# A minibinder at the strand edge and loops of THEM4

The target, acyl-coenzyme A thioesterase THEM4 from Chloroflexota: MESLPSHGSCFVCGNSNPQSIGIVWQKNPNGRIESTFAFNIHQQGPPGFVHGGASAAVLDEAMGAAVWQAGYRAATVHLELDYRKPIPIGEEINIQGWLFSEEMDSVTTRGIINLSDGTIAVEAHAKYVSAPQLFKDVPVADAPASIDPPANLSI

The starting binder, 80 residues long: NRFRLVRDDNGKMVIQPLDPGDDPELRLEMLLVFVRRFLARYERLRGDPLSLYTEADAAYLRAVIARAERRLAEVRRRRR

This is the structural model for those sequences.
């Protein structure tokens, strides 16, 4: 597995943010973004359980990292989650995110959180569209082309 | 004559057409435009250990290109 760098002040993975959840993402051999992690009390929703929004944030980050690592500079325009089981605070979980489809002007992703016993806690689907202006301070020359329509025959 | 790349349950790359085309020459030309763009993306990320594109992805894309080029040549020969 290859570790992904943290990115700045991101509240999920940012090394420069003392309020960050502190997830370190890795790329697994199958090309998925992955982390083994345990939430603490600071992500609590119902007593003893992880806030559903914290699950959404880490899944959005995992899927967004897959988009970024594929060279897209794109923003989330749709995020769906199916909450199947509550996640206990302190439970060691596995989080994965990966590209599902790539079109000329958008990408979609999938994400999953598994509990320590392997059962599915949360499933996610997301869609991203090109938003290079949100990343103008990041070197574009180090990144693949943005999501643009292809140069095609007229009509 | 639009296409998308998807990944199956094993993470393998598959090309799906999004709308049917009636002209086989145009369909093959548009497929080549689509697939070559993604092969170029793989090449730009080559050597990046964090790239999510694999050698298997590239082999698949190259195989699709080779088959499409052969079929396009056949279609063009029949139209002459």
């Amino acid at each position: 597995m290859e570790s992904l760098p943290s990115h700045g002040s991101c509240f999920v993975c940012g090394n420069s943010n003392p309020q960050s959840i502190g997830i370190v993402w890795q790329k697994n051999p199958n090309g998925r973004i992955e982390s083994t992690f345990a939430f603490n009390i600071h992500q609590q929703g119902p007593p003893g359980f992880v806030h559903g929004g914290a699950s959404a944030a880490v899944l959005d980050e995992a899927m967004g990292a897959a988009v970024w690592q594929a060279g897209y500079r794109a923003a989330t325009v749709h995020l769906e989650l199916d909450y199947r089981k509550p996640i206990p605070i302190g439970e060691e979980i596995n989080i994965q995110g990966w590209l599902f489809s790539e079109e000329m002007d958008s990408v979609t992703t999938r994400g999953i959180i598994n509990l320590s016993d392997g059962t599915i806690a949360v499933e996610a689907h997301a869609k991203y569209v090109s938003a290079p202006q949100l990343f103008k301070d990041v070197p574009v020359a180090d990144a693949p082309a943005s999501i643009d329509p292809p140069a095609n025959l007229s009509i | 004559n639009r296409f998308r790349l998807v990944r199956d349950d094993n993470g393998k790359m598959v090309i799906q057409p999004l709308d049917p085309g009636d002209d086989p020459e145009l369909r093959l030309e548009m497929l080549l435009v689509f697939v070559r763009r993604f092969l170029a993306r793989y090449e730009r990320l080559r050597g990046d250990p964090l790239s999510l594109y694999t050698e298997a992805d590239a082999a698949y894309l190259r195989a699709v290109i080779a088959r499409a080029e052969r079929r396009l040549a056949e279609v063009r020969r029949r139209r002459r």

The target's site comprised a strand from Leu99 to Glu102, the loop following it, a helix end around Gln69 and Ala70, Lys27 on another strand, and loops near both termini. Every structure, gain and loss described here was a computational estimate, not a measurement. Each design was made from the best so far, the baseline, and compared with it.

## The binder's loop and helix

Design 1 changed phenylalanine 3 to tyrosine, leucine 5 to phenylalanine and leucine 50 to serine. The starting binder had no reliable placement, so these residues had no assignable contacts. The variant underperformed in silico. It too lacked a dependable pose, leaving the result unexplained.

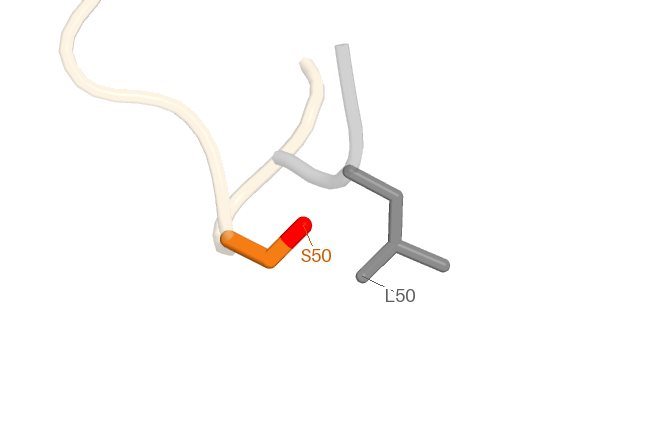
Leucine 50 to serine, with the old binder laid onto the new pose, the old side chain gray, the new one orange and no target residue (blue in the close-ups) near enough to draw. In every panel, a dashed line is a polar contact in that particular model; the text goes by what most predictions agree on, which may be fewer bonds.

Design 2 changed leucine 52 to proline in a loop of the same unplaced binder. Predicted affinity rose, and this became the baseline. Pro52 rested against the target's Gln69 and Ala70. Proline restricts backbone rotation, so it may have stiffened the loop while presenting a compact nonpolar ring to the target's helix.

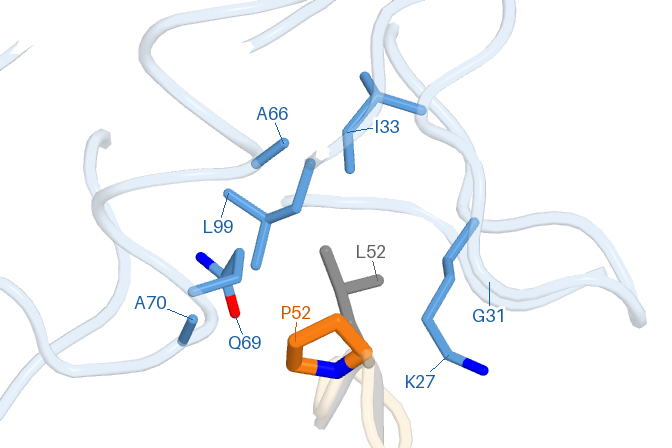
Leucine 52 to proline, with target residues including Gln69, Ala70 and Leu99.

Design 3 changed asparagine 1 to serine and phenylalanine 38 to leucine. Asn1 had no consistent partner, while Phe38, in the helix, lay against the target's Glu102. The calculation strongly favored the pair, and both were kept. Ser1 stayed free, and Leu38 only grazed the target's Tyr72 and Glu102. The binder's Leu50 and Ser51 reached the target's Lys27, although Arg7 lost its backbone hydrogen bond to the target's Phe100, and Pro52 left the target's Gln69. A smaller residue 38 perhaps let the helix settle, but neither change was tested alone.

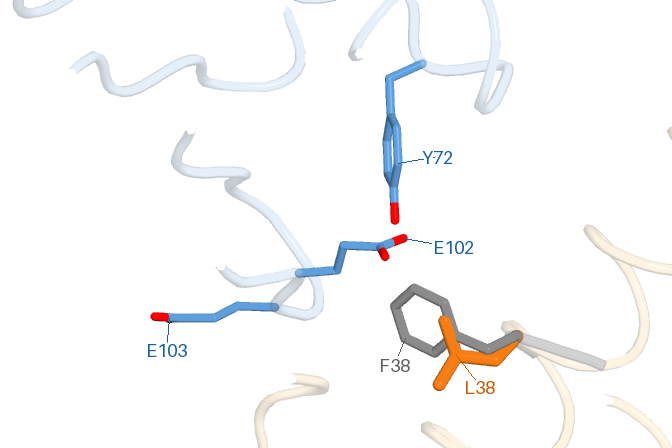
Phenylalanine 38 to leucine, beside the target's Tyr72, Glu102 and Glu103.

Design 4 changed asparagine 10 to glutamine, phenylalanine 34 to leucine and arginine 37 to serine. Asn10 had no lasting contact, Phe34 covered the target's Glu103 and Met104, and Arg37 leaned on that methionine and hydrogen-bonded to its backbone. Predicted affinity fell. Leu34 kept the same partners, but Ser37 scarcely reached Met104, probably being too short. The binder's Arg7 regained its backbone bond, while the contacts with the target's Lys27 disappeared.

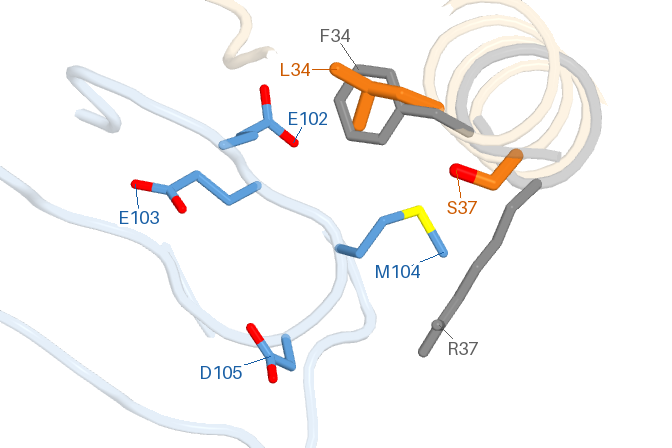
Phenylalanine 34 to leucine and arginine 37 to serine, near the target's Glu103 and Met104.

## The strand and its flanking contacts

Design 5 changed arginine 4 to serine, leucine 5 to alanine and proline 49 to lysine. Arg4 had lain on the target's Glu103, Leu5 had met its Glu102 through both backbone and side chain, and Pro49 had touched its Glu2 and bonded through the backbone to its Lys27. This design outperformed the baseline in silico and replaced it.

Ser4 made only glancing contact, Ala5 kept the backbone bond, and Lys49 lay against the target's Glu2. The Lys27 contacts went, but the binder's Val6 and Arg7 now packed on the target's Phe100, with Arg7 also pairing with its backbone. Smaller side chains plausibly let the two strands lie closer.

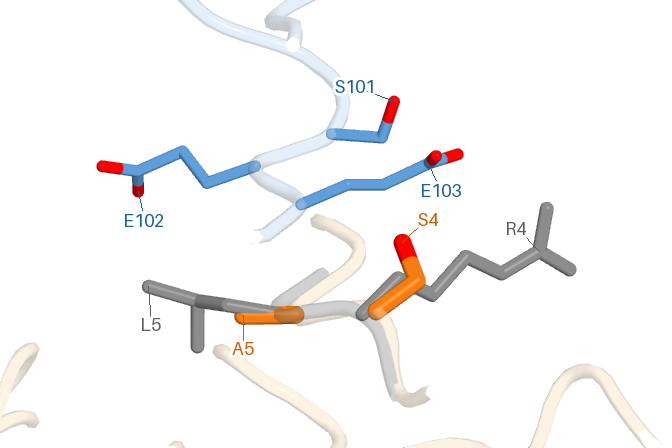
Leucine 5 to alanine and arginine 4 to serine, along the target's Ser101 to Glu103.

Design 6 changed serine 4 to arginine, alanine 5 to leucine and arginine 37 to serine. Ser4 had brushed the target's Ser101 to Glu103, Ala5 had paired with its Glu102, and Arg37 had rested on its Met104. The calculation strongly disfavored the combination. No reliable pose remained, perhaps because the strand was crowded just as the helix lost support.

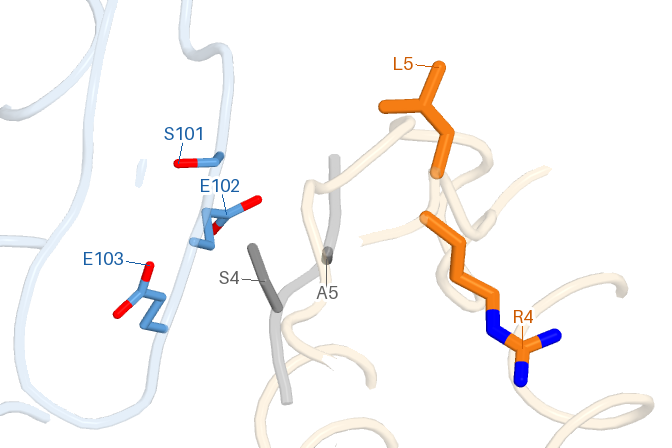
Alanine 5 to leucine and serine 4 to arginine, laid onto the earlier pose beside the target's Ser101 to Glu103.

Design 7 changed serine 4 to arginine and aspartate 48 to asparagine. Both had made only light contact, Ser4 around the target's Glu102 and Asp48 at its Pro144. Predicted affinity fell sharply. The binder shifted, bringing Arg4 to the target's Asp142 and Asn48 to its Tyr72, Glu103 and Met104. These contacts apparently did not compensate for those lost by the binder's Leu18, Arg44 and Leu50.

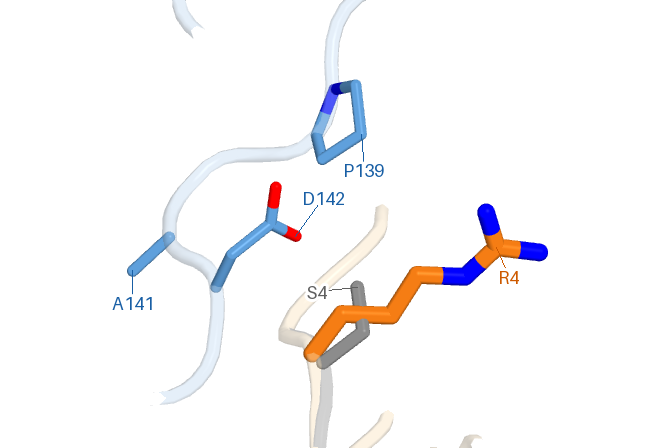
Serine 4 to arginine, with the old binder laid onto the new pose near the target's Pro139, Ala141 and Asp142.

Design 8 changed arginine 44 to alanine and leucine 50 to tyrosine. Arg44 had packed on the target's Ile147, and Leu50 against its Glu2, Leu4 and Gln69. The variant was disfavored by the calculation. Ala44 touched the target's Pro150 instead, and Tyr50 added a hydrogen bond to the backbone of its Ser3. However, the binder's Pro52 and Tyr53 left the target's Gln69 and Ala70, respectively, suggesting that the larger ring displaced the loop.

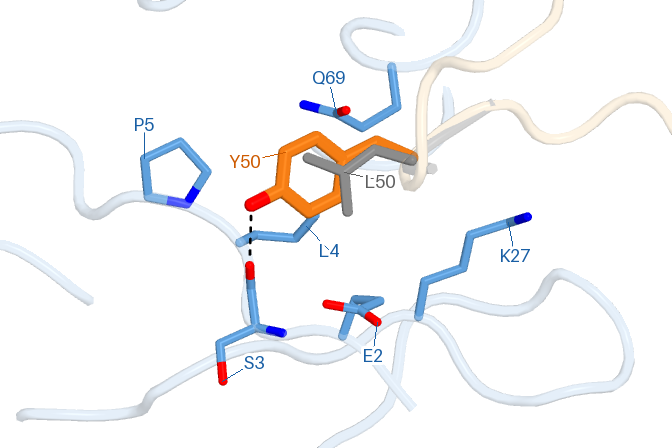
Leucine 50 to tyrosine, among target residues including Glu2, Ser3, Leu4 and Gln69.

Design 9 changed only serine 4 to arginine, where serine had skimmed the target's Ser101 to Glu103. It underperformed in silico. Arg4 lay on the target's Glu103 and Ser51 bonded to its Lys27, but the binder's Arg44 lost the target's Ile147. Despite the nearby acidic residues, arginine formed no salt bridge, and its length may have nudged the binder out of place.

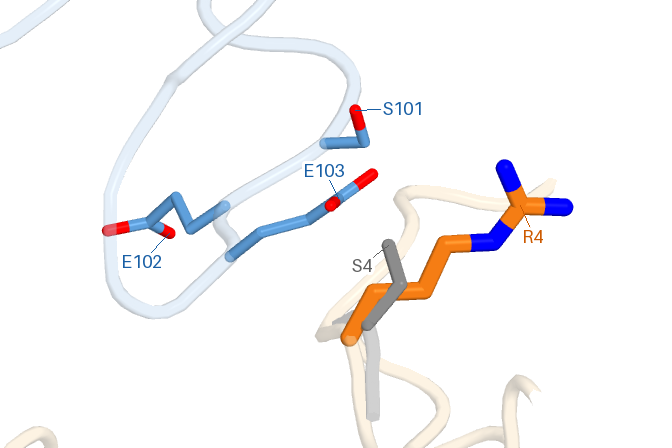
Serine 4 to arginine, beside the target's Ser101, Glu102 and Glu103.

## Packing along the strand, helix and loop

Design 10 changed arginine 7 to methionine and leucine 45 to asparagine. Arg7 had paired with and packed on the target's Phe100, and Leu45 had covered its Ala70. Predicted affinity dropped steeply, and the binder could not be placed reliably. Methionine could still offer the backbone bond, so a polar amide against alanine's methyl group was a plausible, though unproven, cause.

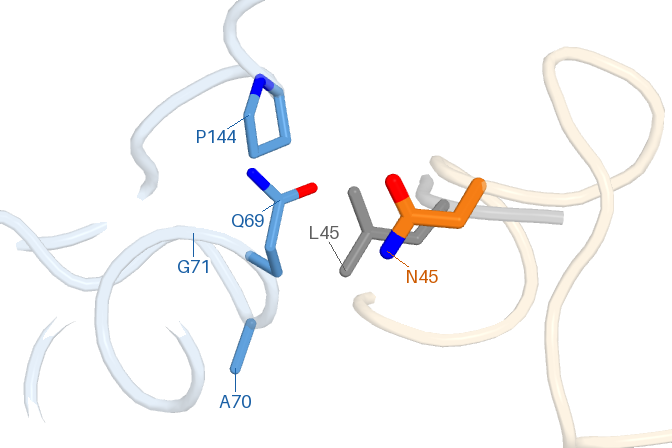
Leucine 45 to asparagine, laid onto the earlier pose near the target's Gln69, Ala70 and Gly71.

Design 11 changed alanine 5 to glycine, leucine 50 to phenylalanine and tyrosine 53 to alanine. Ala5 had paired with the target's Glu102, Leu50 had met its Glu2, Leu4 and Gln69, and Tyr53 had spanned its Ala70 and Glu102, hydrogen-bonding to the latter. The design underperformed badly in silico and had no dependable pose. A floppier strand, a bulkier loop residue and the missing phenol could each have contributed.

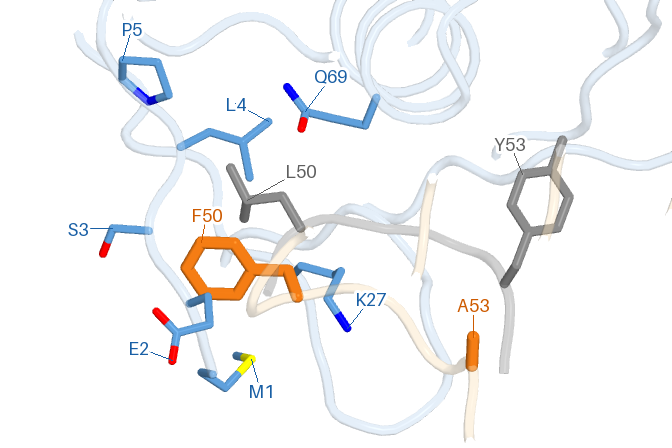
Leucine 50 to phenylalanine and tyrosine 53 to alanine, laid onto the earlier pose near the target's Glu2, Leu4 and Gln69.

Design 12 changed just alanine 5 to leucine, at the backbone link to the target's Glu102. The calculation heavily disfavored it. Leu5 kept that link and added side-chain packing, and Ser51 bonded to the target's Lys27, but the binder's Val6 and Arg7 came away from the target's Phe100. In this baseline, extra bulk seemed to pry the strands apart.

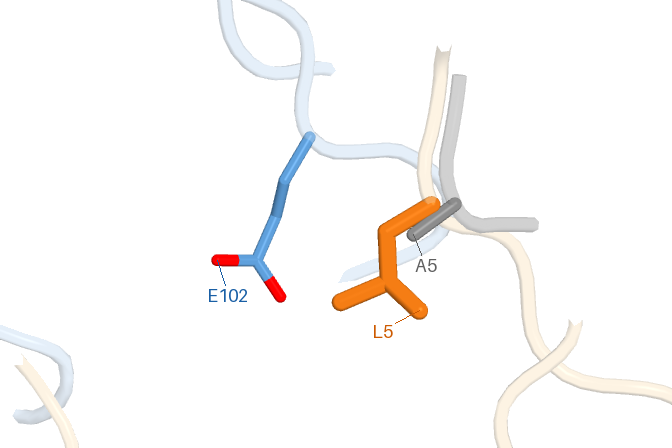
Alanine 5 to leucine, against the target's Glu102.

Design 13 changed phenylalanine 34 to asparagine and arginine 41 to glutamine. Phe34 had covered the target's Glu103 and Met104. Arg41 had packed on its Tyr72 and Ile147 and hydrogen-bonded to the backbone of its Ala70 and Gly71. Predicted affinity plunged, leaving no trustworthy pose. Asparagine probably offered too little nonpolar surface, and glutamine lacked arginine's reach and charge, which suit the exposed carbonyls at a helix end. The two effects were not separated.

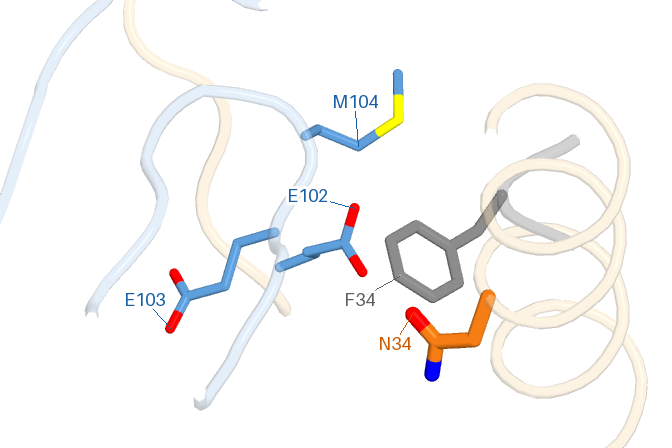
Phenylalanine 34 to asparagine, laid onto the earlier pose beside the target's Glu102 to Met104.

Design 14 changed leucine 50 to tryptophan, at the contact with the target's Glu2, Leu4 and Gln69. Predicted affinity declined. Trp50 additionally reached the target's Ser3, Gln26 and Lys27, while the binder's Lys49 formed a salt bridge with that Glu2 and Ser51 bonded to that Lys27. As in the Tyr50 design, Pro52 left the target's Gln69, suggesting that a large ring gained contacts by unseating the loop.

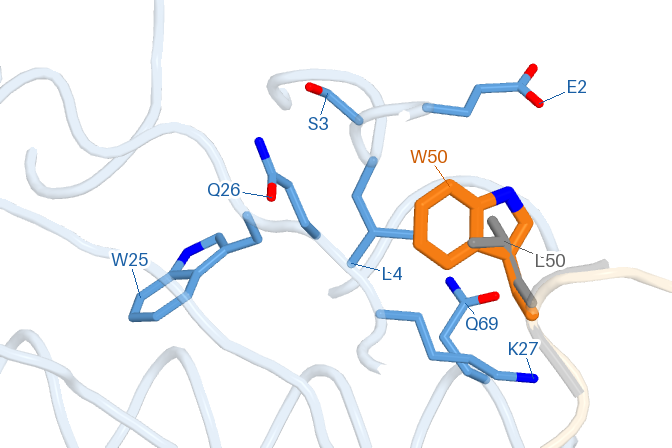
Leucine 50 to tryptophan, among target residues including Glu2, Leu4, Lys27 and Gln69.

Design 15 changed phenylalanine 3 to glutamine and valine 6 to alanine. Phe3 had only brushed the target's Glu102 and Glu103, whereas Val6 had packed on its Phe100. The pair was strongly disfavored by the calculation and gave no reliable placement. Losing valine's nonpolar branches and preference for strands might explain this, though Phe3 could also have supported the binder's fold.

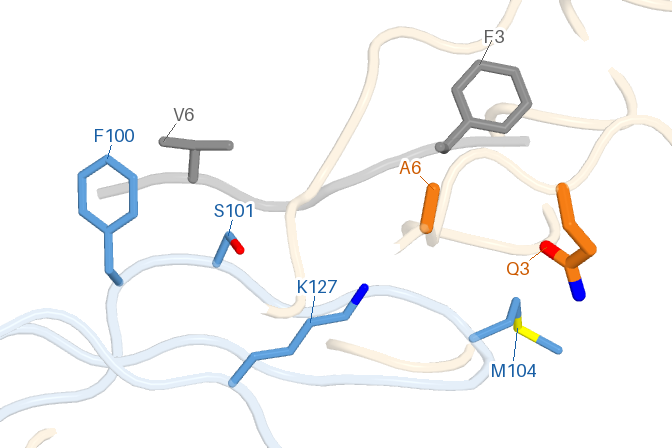
Valine 6 to alanine and phenylalanine 3 to glutamine, laid onto the earlier pose near the target's Phe100, Ser101 and Met104.

Design 16 changed tyrosine 53 to phenylalanine, removing only the hydroxyl from a residue that had packed on the target's Ala70 and Glu102 and hydrogen-bonded to that glutamate. It underperformed by a wide margin in silico, and the pose became uncertain. Because the ring remained, the hydroxyl's bond to the carboxylate was the likely anchor.

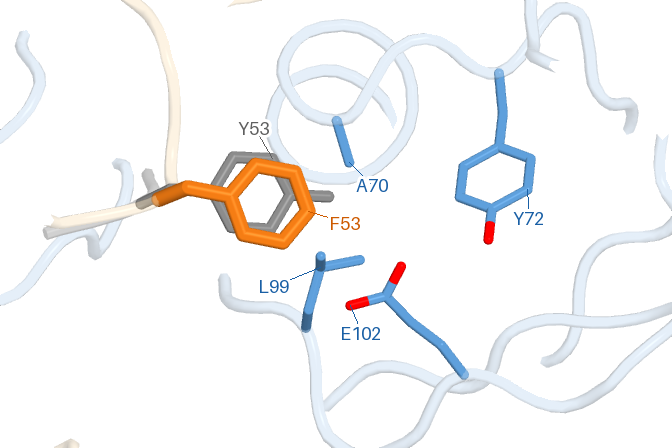
Tyrosine 53 to phenylalanine, with the target's Ala70, Tyr72, Leu99 and Glu102.

## The assembled interface

Design 5 was the overall best, far outperforming the start in silico with a confidently modelled interface. It carried Ser1, Ser4, Ala5, Leu38, Lys49 and Pro52.

Its sequence: SRFSAVRDDNGKMVIQPLDPGDDPELRLEMLLVFVRRLLARYERLRGDKLSPYTEADAAYLRAVIARAERRLAEVRRRRR

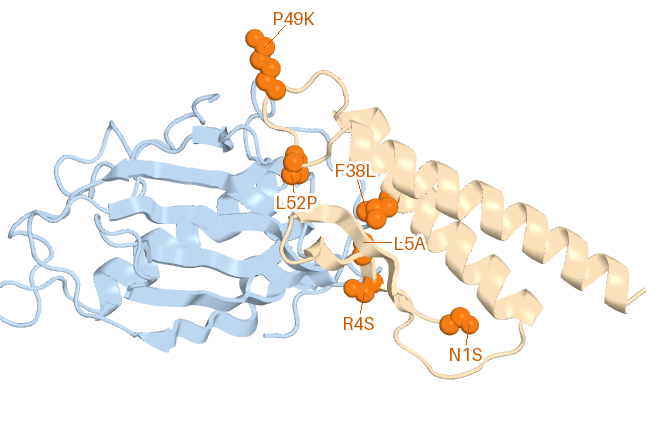
The final complex, with the target pale blue, the binder pale orange and side chains that differ from the start as orange spheres.

The predictions favored a binder strand paired with the target's Phe100 and Glu102 through the backbone of residues 7 and 5. Single changes supported serine over arginine at binder position 4, alanine over leucine at 5, proline over leucine at 52, leucine over tryptophan at 50 and, emphatically, a hydrogen-bonding tyrosine at 53.

Less directly, they favored nonpolar Val6, Phe34, Leu38 and Leu45 against the target's Phe100, Met104, Glu102 and Ala70, respectively. Long arginines suited binder positions 37, 41 and 44, reaching the target's Met104, helix end and Ile147, while Arg2 formed a salt bridge with the target's Asp105.

The calculations argued against bulk at binder positions 4 and 5, aromatic rings at 50, shorter polar replacements at the helix's packing positions, and removing the hydroxyl of Tyr53. Added local contacts were repeatedly disfavored when established ones elsewhere were lost.